# Minibinder designs against a Pedobacter IS110 family transposase

Target sequence: MKRWNVILGVDVSKLTLDVSSAFRGIHLQINNNRQGFAFFMKWCKNHRLDLQSTLVVMEHTGGYEHQFCQFCESINVDYLRVSGLEIKNSMGIVRGKTDKDDSYRISKYGEQRVDELIPSPRLNQ

Starting binder, 65 residues: SSEIIRIIKQAIYSLFDIEEEVEELNEEENDPRLEEAIEIIDEMEDELFEIFFDLIEEQEAEEQQ

Structure prediction before any mutation:
């Protein structure tokens, strides 16, 4: 059973999120707030991304990812939080020079491992 | 309630579907009236997102009490 047709890599900052699909060659930067999350939804619609078959992969950032995780839960979208160390150990020691580059790198991490990824538990479970 | 949240979310997704159909037709027609319709639908989506987020924040506040 193919669980995810779409992997989105998300680089999380205090004020912004960078969202990428390396496979599709697309990227979006949004504010890390409810208005940005609405824009994310419209962006996904415009690119015809099936969110029910999407896994959102993001790096732990000490809490800045919580708002977007809660949003994903509210719309029943699976997500995976991974440590920066795990990404580094899996992909090698190459960091992007921009938040966009980092989001592509995270997307590639997820795309290369799509058959073995397990979504993160919900924040309050 | 969770039923109100569900129906508002469903309304947003339904507008996405309608907007997509209008956009696809406008790619062939290139009609300013279709462009206006898309703008109206987009504004409706924005208003429904605000309602959705207000409901989610209200639900989260109730769960923390």
């Amino acid at each position: 059973m193919k669980r995810w047709n779409v992997i989105l890599g998300v680089d999380v900052s205090k004020l912004t999120l960078d969202v990428s699909s390396a496979f599709r060659g697309i990227h979006l930067q949004i504010n890390n707030n409810r208005q940005g999350f609405a824009f994310f939804m419209k962006w996904c619609k415009n690119h015809r991304l099936d969110l029910q078959s999407t896994l959102v992969v993001m790096e732990h950032t000490g809490g800045y990812e919580h708002q977007f995780c809660q949003f994903c839960e509210s719309i029943n979208v699976d997500y995976l939080r991974v440590s920066g160390l795990e990404i580094k150990n899996s992909m090698g020691i190459v960091r992007g020079k921009t938040d966009k580059d980092d989001s592509y790198r995270i997307s590639k991490y997820g795309e290369q491992r799509v058959d073995e990824l397990i979504p993160s538990p919900r924040l309050n479970q | 309630s969770s039923e109100i949240i569900r129906i508002i979310k469903q309304a947003i997704y339904s507008l996405f579907d309608i907007e997509e159909e209008v956009e696809e037709l406008n790619e062939e027609e290139n009609d300013p009236r279709l462009e206006e319709a898309i703008e109206i639908i987009d504004e409706m989506e924005d208003e429904l997102f605000e309602i959705f987020f207000d409901l989610i924040e209200e639900q989260e506040a109730e769960e923390q009490q």

The site was mostly helical. The target offered a hydrophobic patch (F37, A38, M41, F71, I75) and a series of basic residues (R34, K42, K45, R48), which the binder met with two helices. All structures and effects described here were computed, and none was measured.

## Design 1: E24D

Binder E24, in helix 1, formed a salt bridge with target R48. Shortening it to aspartate was predicted to boost binding. D24 kept the bridge, perhaps holding the charge with less flexibility, though the contacts alone did not explain the gain. E24D was carried forward.

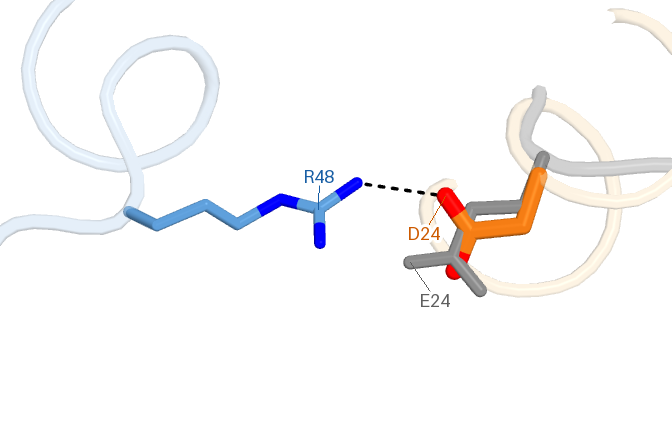
E24D beside target R48, with the old side chain gray, the new one orange and target residues blue, as in all close-ups. In every panel, a dashed line is a polar contact in that particular model; the text counts only contacts that most of the models share.

## Design 2: E20R/E23D/D24E/E50I

Binder E20 and D24 paired with target R48, E23 with K45, and E50 with R34. In the prediction, this variant fell far short of the best design so far. It could not be placed reliably on the target. Losing two acids and putting arginine beside R48 plausibly spoiled the charge match, but no mutation was isolated.

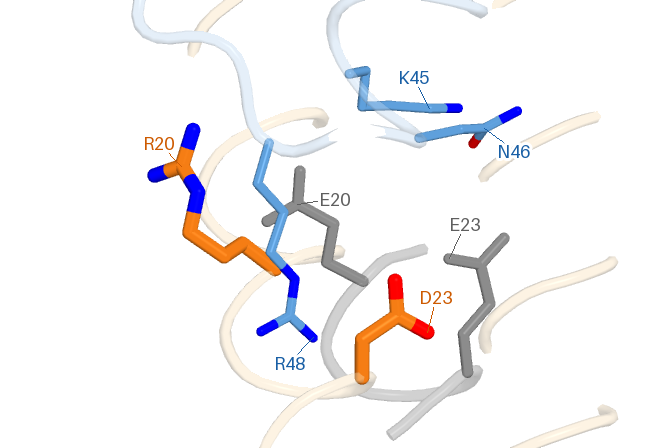
E20R and E23D with target K45, N46 and R48.

## Design 3: D54I

Binder D54, in helix 2, formed a salt bridge with target R34. Isoleucine made the predicted interaction far weaker. No dependable binding mode emerged, suggesting that this charge pair helped anchor the helix.

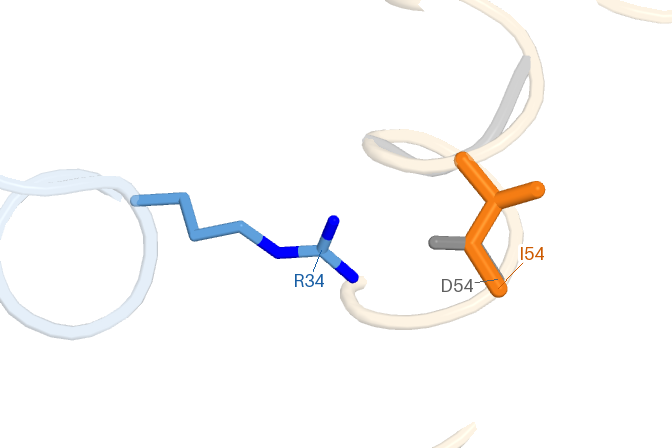
D54I, overlaid on the earlier design's pose, with target R34.

## Design 4: F52Y

Binder F52, in helix 2, rested against target I75. Adding a hydroxyl was predicted to reduce affinity sharply. The binder's placement became uncertain, possibly because a polar tip suited this hydrophobic contact poorly.

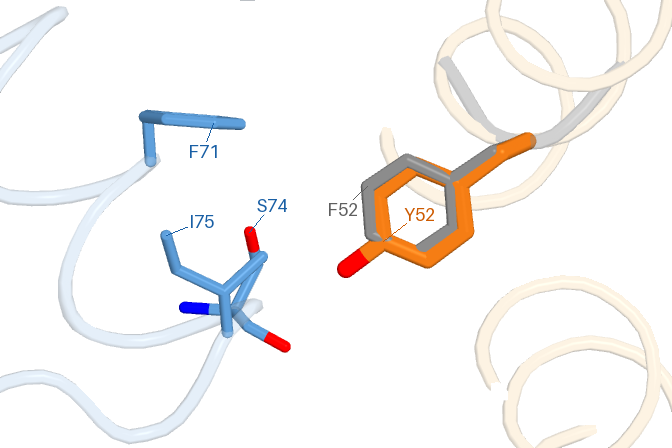
F52Y, overlaid on the earlier design's pose, with target F71, S74 and I75.

## Design 5: E20Q

Binder E20 lay against target K45 and R48 and formed a salt bridge with R48. The neutral amide left predicted binding about the same. Q20 kept both packing contacts and hydrogen-bonded to the K45 backbone, which may have offset the lost bridge. E20 stayed.

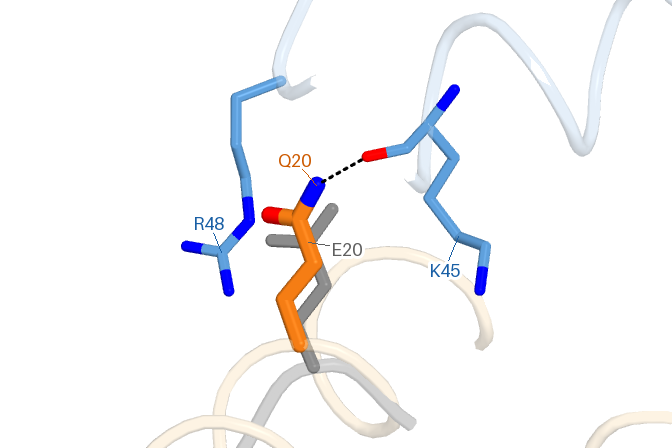
E20Q with target K45 and R48.

## Design 6: K9R/D24E/D46L/F52W

Binder K9 touched target S74 and I75, F52 also touched I75, and D24 and D46 paired with R48 and K42, respectively. The variant was computed to bind far less well than the best design so far. W52 reached target M41 as well as I75, but R9 and L46 only grazed the target and E24 made no lasting contact. Salt bridges along helix 1 also shifted, so the loss could not be assigned to one mutation.

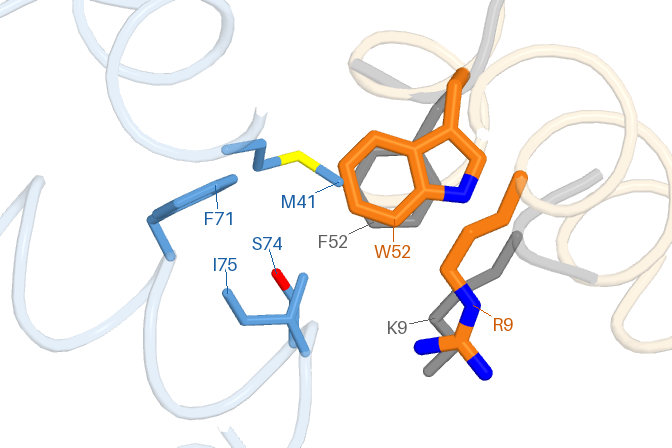
F52W and K9R with target M41, F71, S74 and I75.

## Design 7: F16A/E45Q/F52Y/D54E

Binder F16 covered target M41, K42 and K45, while E45 paired with K42, F52 touched I75 and D54 paired with R34. Together these mutations made the modelled interaction far weaker. No reliable complex was found. F52Y had done similar damage alone, so little could be learned about the other three.

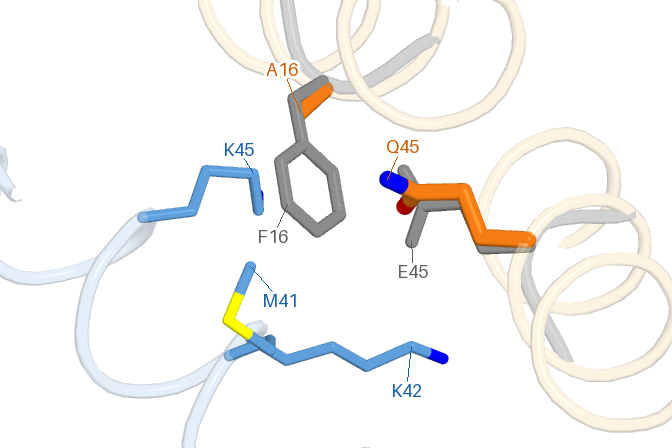
F16A and E45Q, overlaid on the earlier design's pose, with target M41, K42 and K45.

## Design 8: K9L

Binder K9, in helix 1, leaned on target I75 and hydrogen-bonded to the S74 backbone. Leucine was predicted to raise affinity. L9 gave up the hydrogen bond but kept the I75 contact, where a nonpolar side chain was probably a better partner than a charged one. K9L was carried forward.

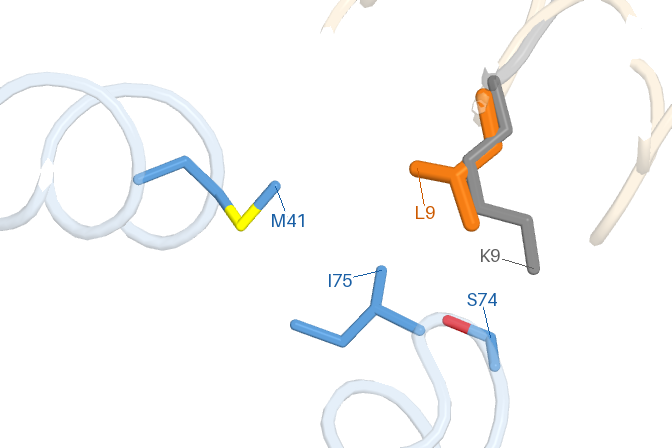
K9L with target M41, S74 and I75.

## Design 9: E19Y/F49M/E50M/E60K

Binder E19 and E50 formed salt bridges with target K45 and R34, respectively. F49 sat against A38, M41 and K42, and E60 brushed Q70. This combination improved predicted binding.

Y19 lay along K45, M49 kept the partners of F49, and M50 and K60 made only marginal contact. Binder Y13 shifted from target M41 to L51, Q52 and the I75 backbone, while binder E20 and E23 lost contacts with K45. Better packing may have outweighed the lost bridges, though this design alone could not apportion credit. All four mutations were carried forward.

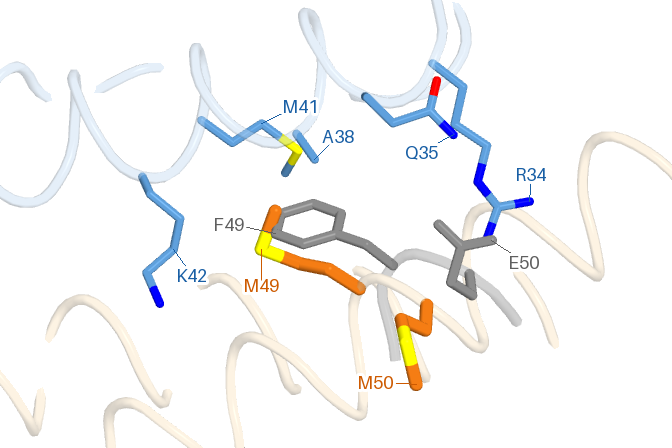
F49M and E50M with target R34, Q35, A38, M41 and K42.

## Design 10: E57W

Binder E57, in helix 2, lay against target R34 and formed a salt bridge with it. With tryptophan, the binder roughly matched the best design so far in predicted binding. W57 contacted R34 and F37, so new packing may have compensated for the bridge. E57 stayed.

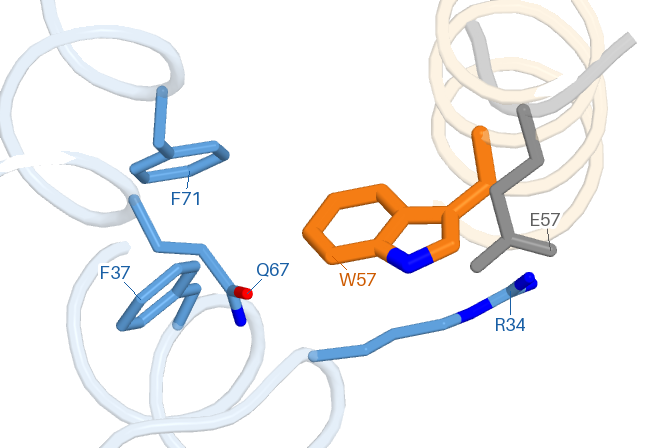
E57W with target R34, F37, Q67 and F71.

## Design 11: M49F

Binder M49, in helix 2, sat against target A38, M41 and K42. Restoring phenylalanine made the predicted interaction far weaker. F49 touched the same residues, but binder F53 lost target M41 and binder Y13 moved back onto it. In this background, flexible methionine probably let its neighbors fit better than the rigid ring did.

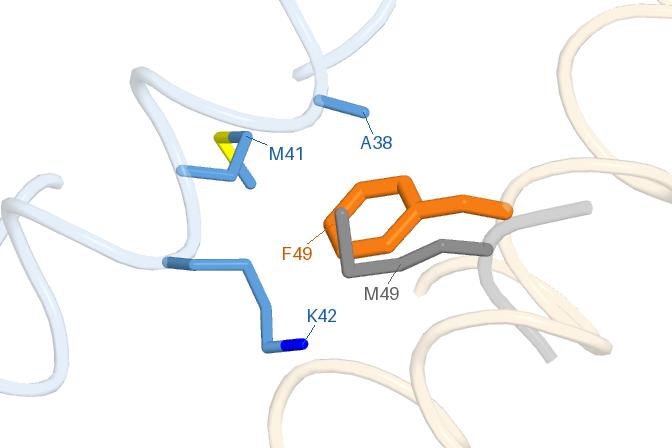
M49F with target A38, M41 and K42.

## Design 12: E45A

Binder E45, in helix 2, lay against target K42 and formed salt bridges with both K42 and K45. Alanine was expected to reduce affinity. A45 had no persistent contact, and binder D42 and M49 each lost an interaction too. The acid apparently steadied this stretch against the two lysines.

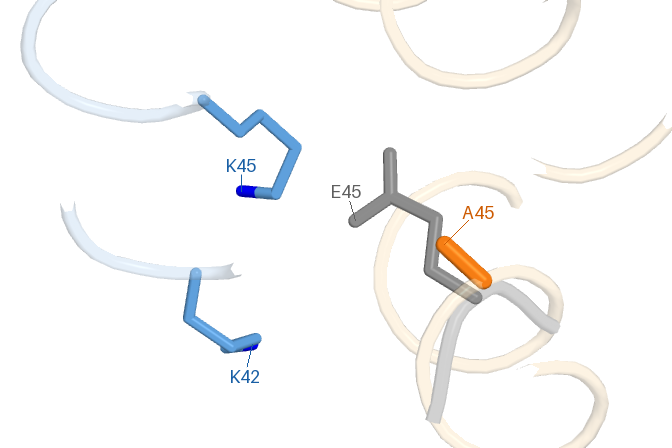
E45A with target K42 and K45.

## Design 13: L9S

Binder L9 rested on target I75. Serine impaired predicted binding. S9 no longer held any contact with the target, which again suggested that this position benefited from a nonpolar side chain long enough to reach I75.

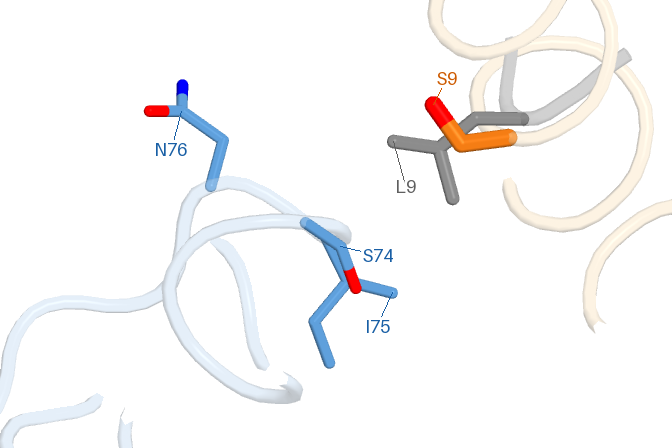
L9S with target S74, I75 and N76.

## Design 14: F52Y

Binder F52 now touched both target S74 and I75. The tyrosine variant again fell far below the best design so far in predicted binding. Y52 hydrogen-bonded to the S74 backbone but lost its packing, while binder F53 lost target F37 and binder I56 lost S74. Accommodating the hydroxyl seemed to disturb the surrounding hydrophobic contacts.

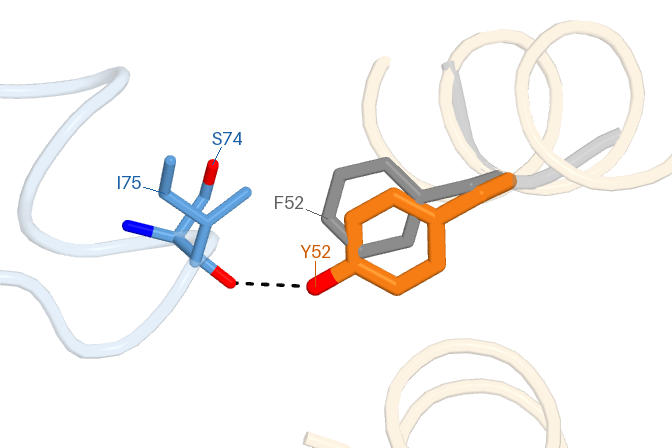
F52Y with target S74 and I75.

## Design 15: E57D

Binder E57 both lay against and paired with target R34. Shortening it made the modelled interaction neither clearly stronger nor weaker. D57 kept the salt bridge without the packing. Together with E57W, this suggested that either kind of contact sufficed. E57 stayed.

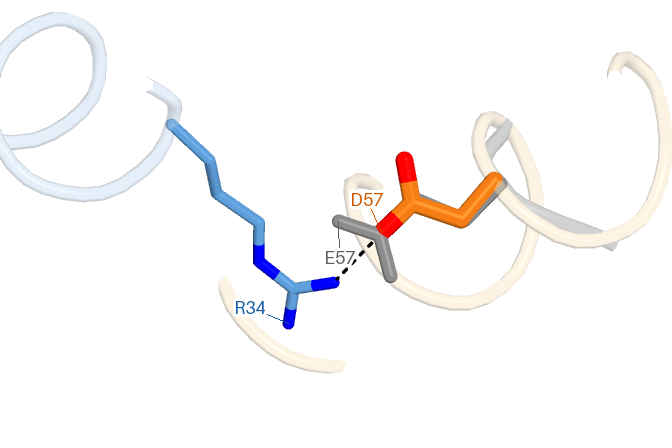
E57D with target R34.

## Design 16: F16M/Y19Q/E57R/K60G

Binder F16 touched target M41 and K45, Y19 touched K45, E57 paired with R34, and K60 skimmed Q70. These mutations were predicted to lower affinity greatly. M16 and Q19 kept their partners, with Q19 adding a hydrogen bond, while G60 made no steady contact. R57 put a positive charge near target R34, and binder E45 lost its bridge to K45. Repulsion was a plausible cause, but it was not tested separately.

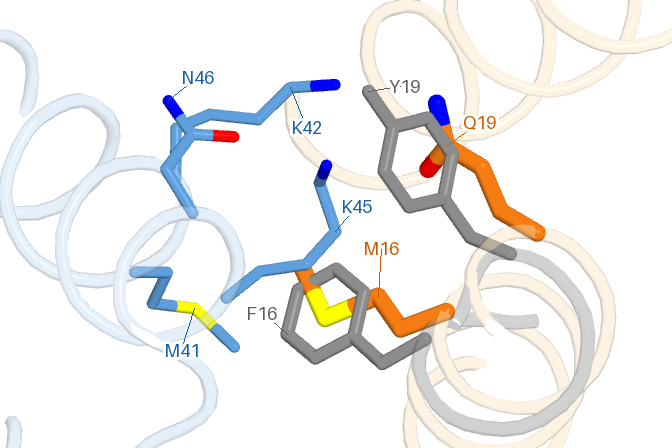
F16M and Y19Q with target M41, K42, K45 and N46.

## The final design and what the target favors

Design 9 was the best overall, carrying K9L/E19Y/E24D/F49M/E50M/E60K. Its interface was modelled with confidence, and its predicted binding was far better than that of the starting binder.

Final sequence: SSEIIRIILQAIYSLFDIYEEVEDLNEEENDPRLEEAIEIIDEMEDELMMIFFDLIEEQKAEEQQ

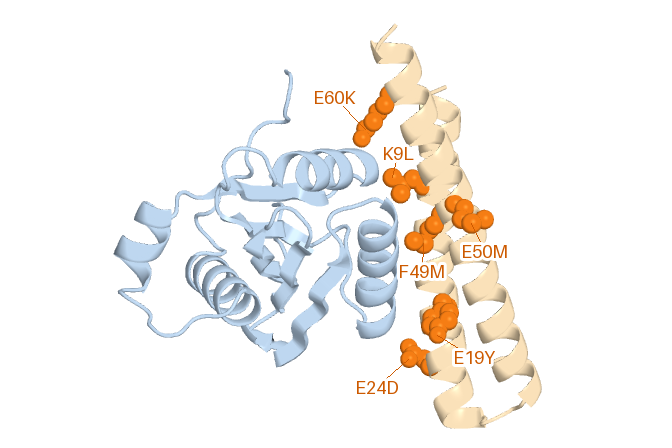
The final complex, with the target pale blue, the binder pale orange and side chains that differ from the start as orange spheres.

The predictions favored well-fitted nonpolar side chains over the target's hydrophobic patch: binder L9 and F52 against I75, and flexible M49 against A38 and M41. Binder Y13, F16, Y19, F53 and I56 completed the packing, though none was varied alone.

Around that core, the predictions favored acids facing the target's basic residues, particularly binder D54 at R34, E45 at K42 and K45, and the shorter D24 at R48. Binder positions 20 and 57 were more tolerant, accepting neutral replacements that kept contact.

The predictions argued against tyrosine at binder position 52, serine or lysine at 9, returning phenylalanine to 49, and removing the acid at 45 or 54. Arginine opposite target R34 or R48 also looked unfavorable, although that evidence came only from combined mutations.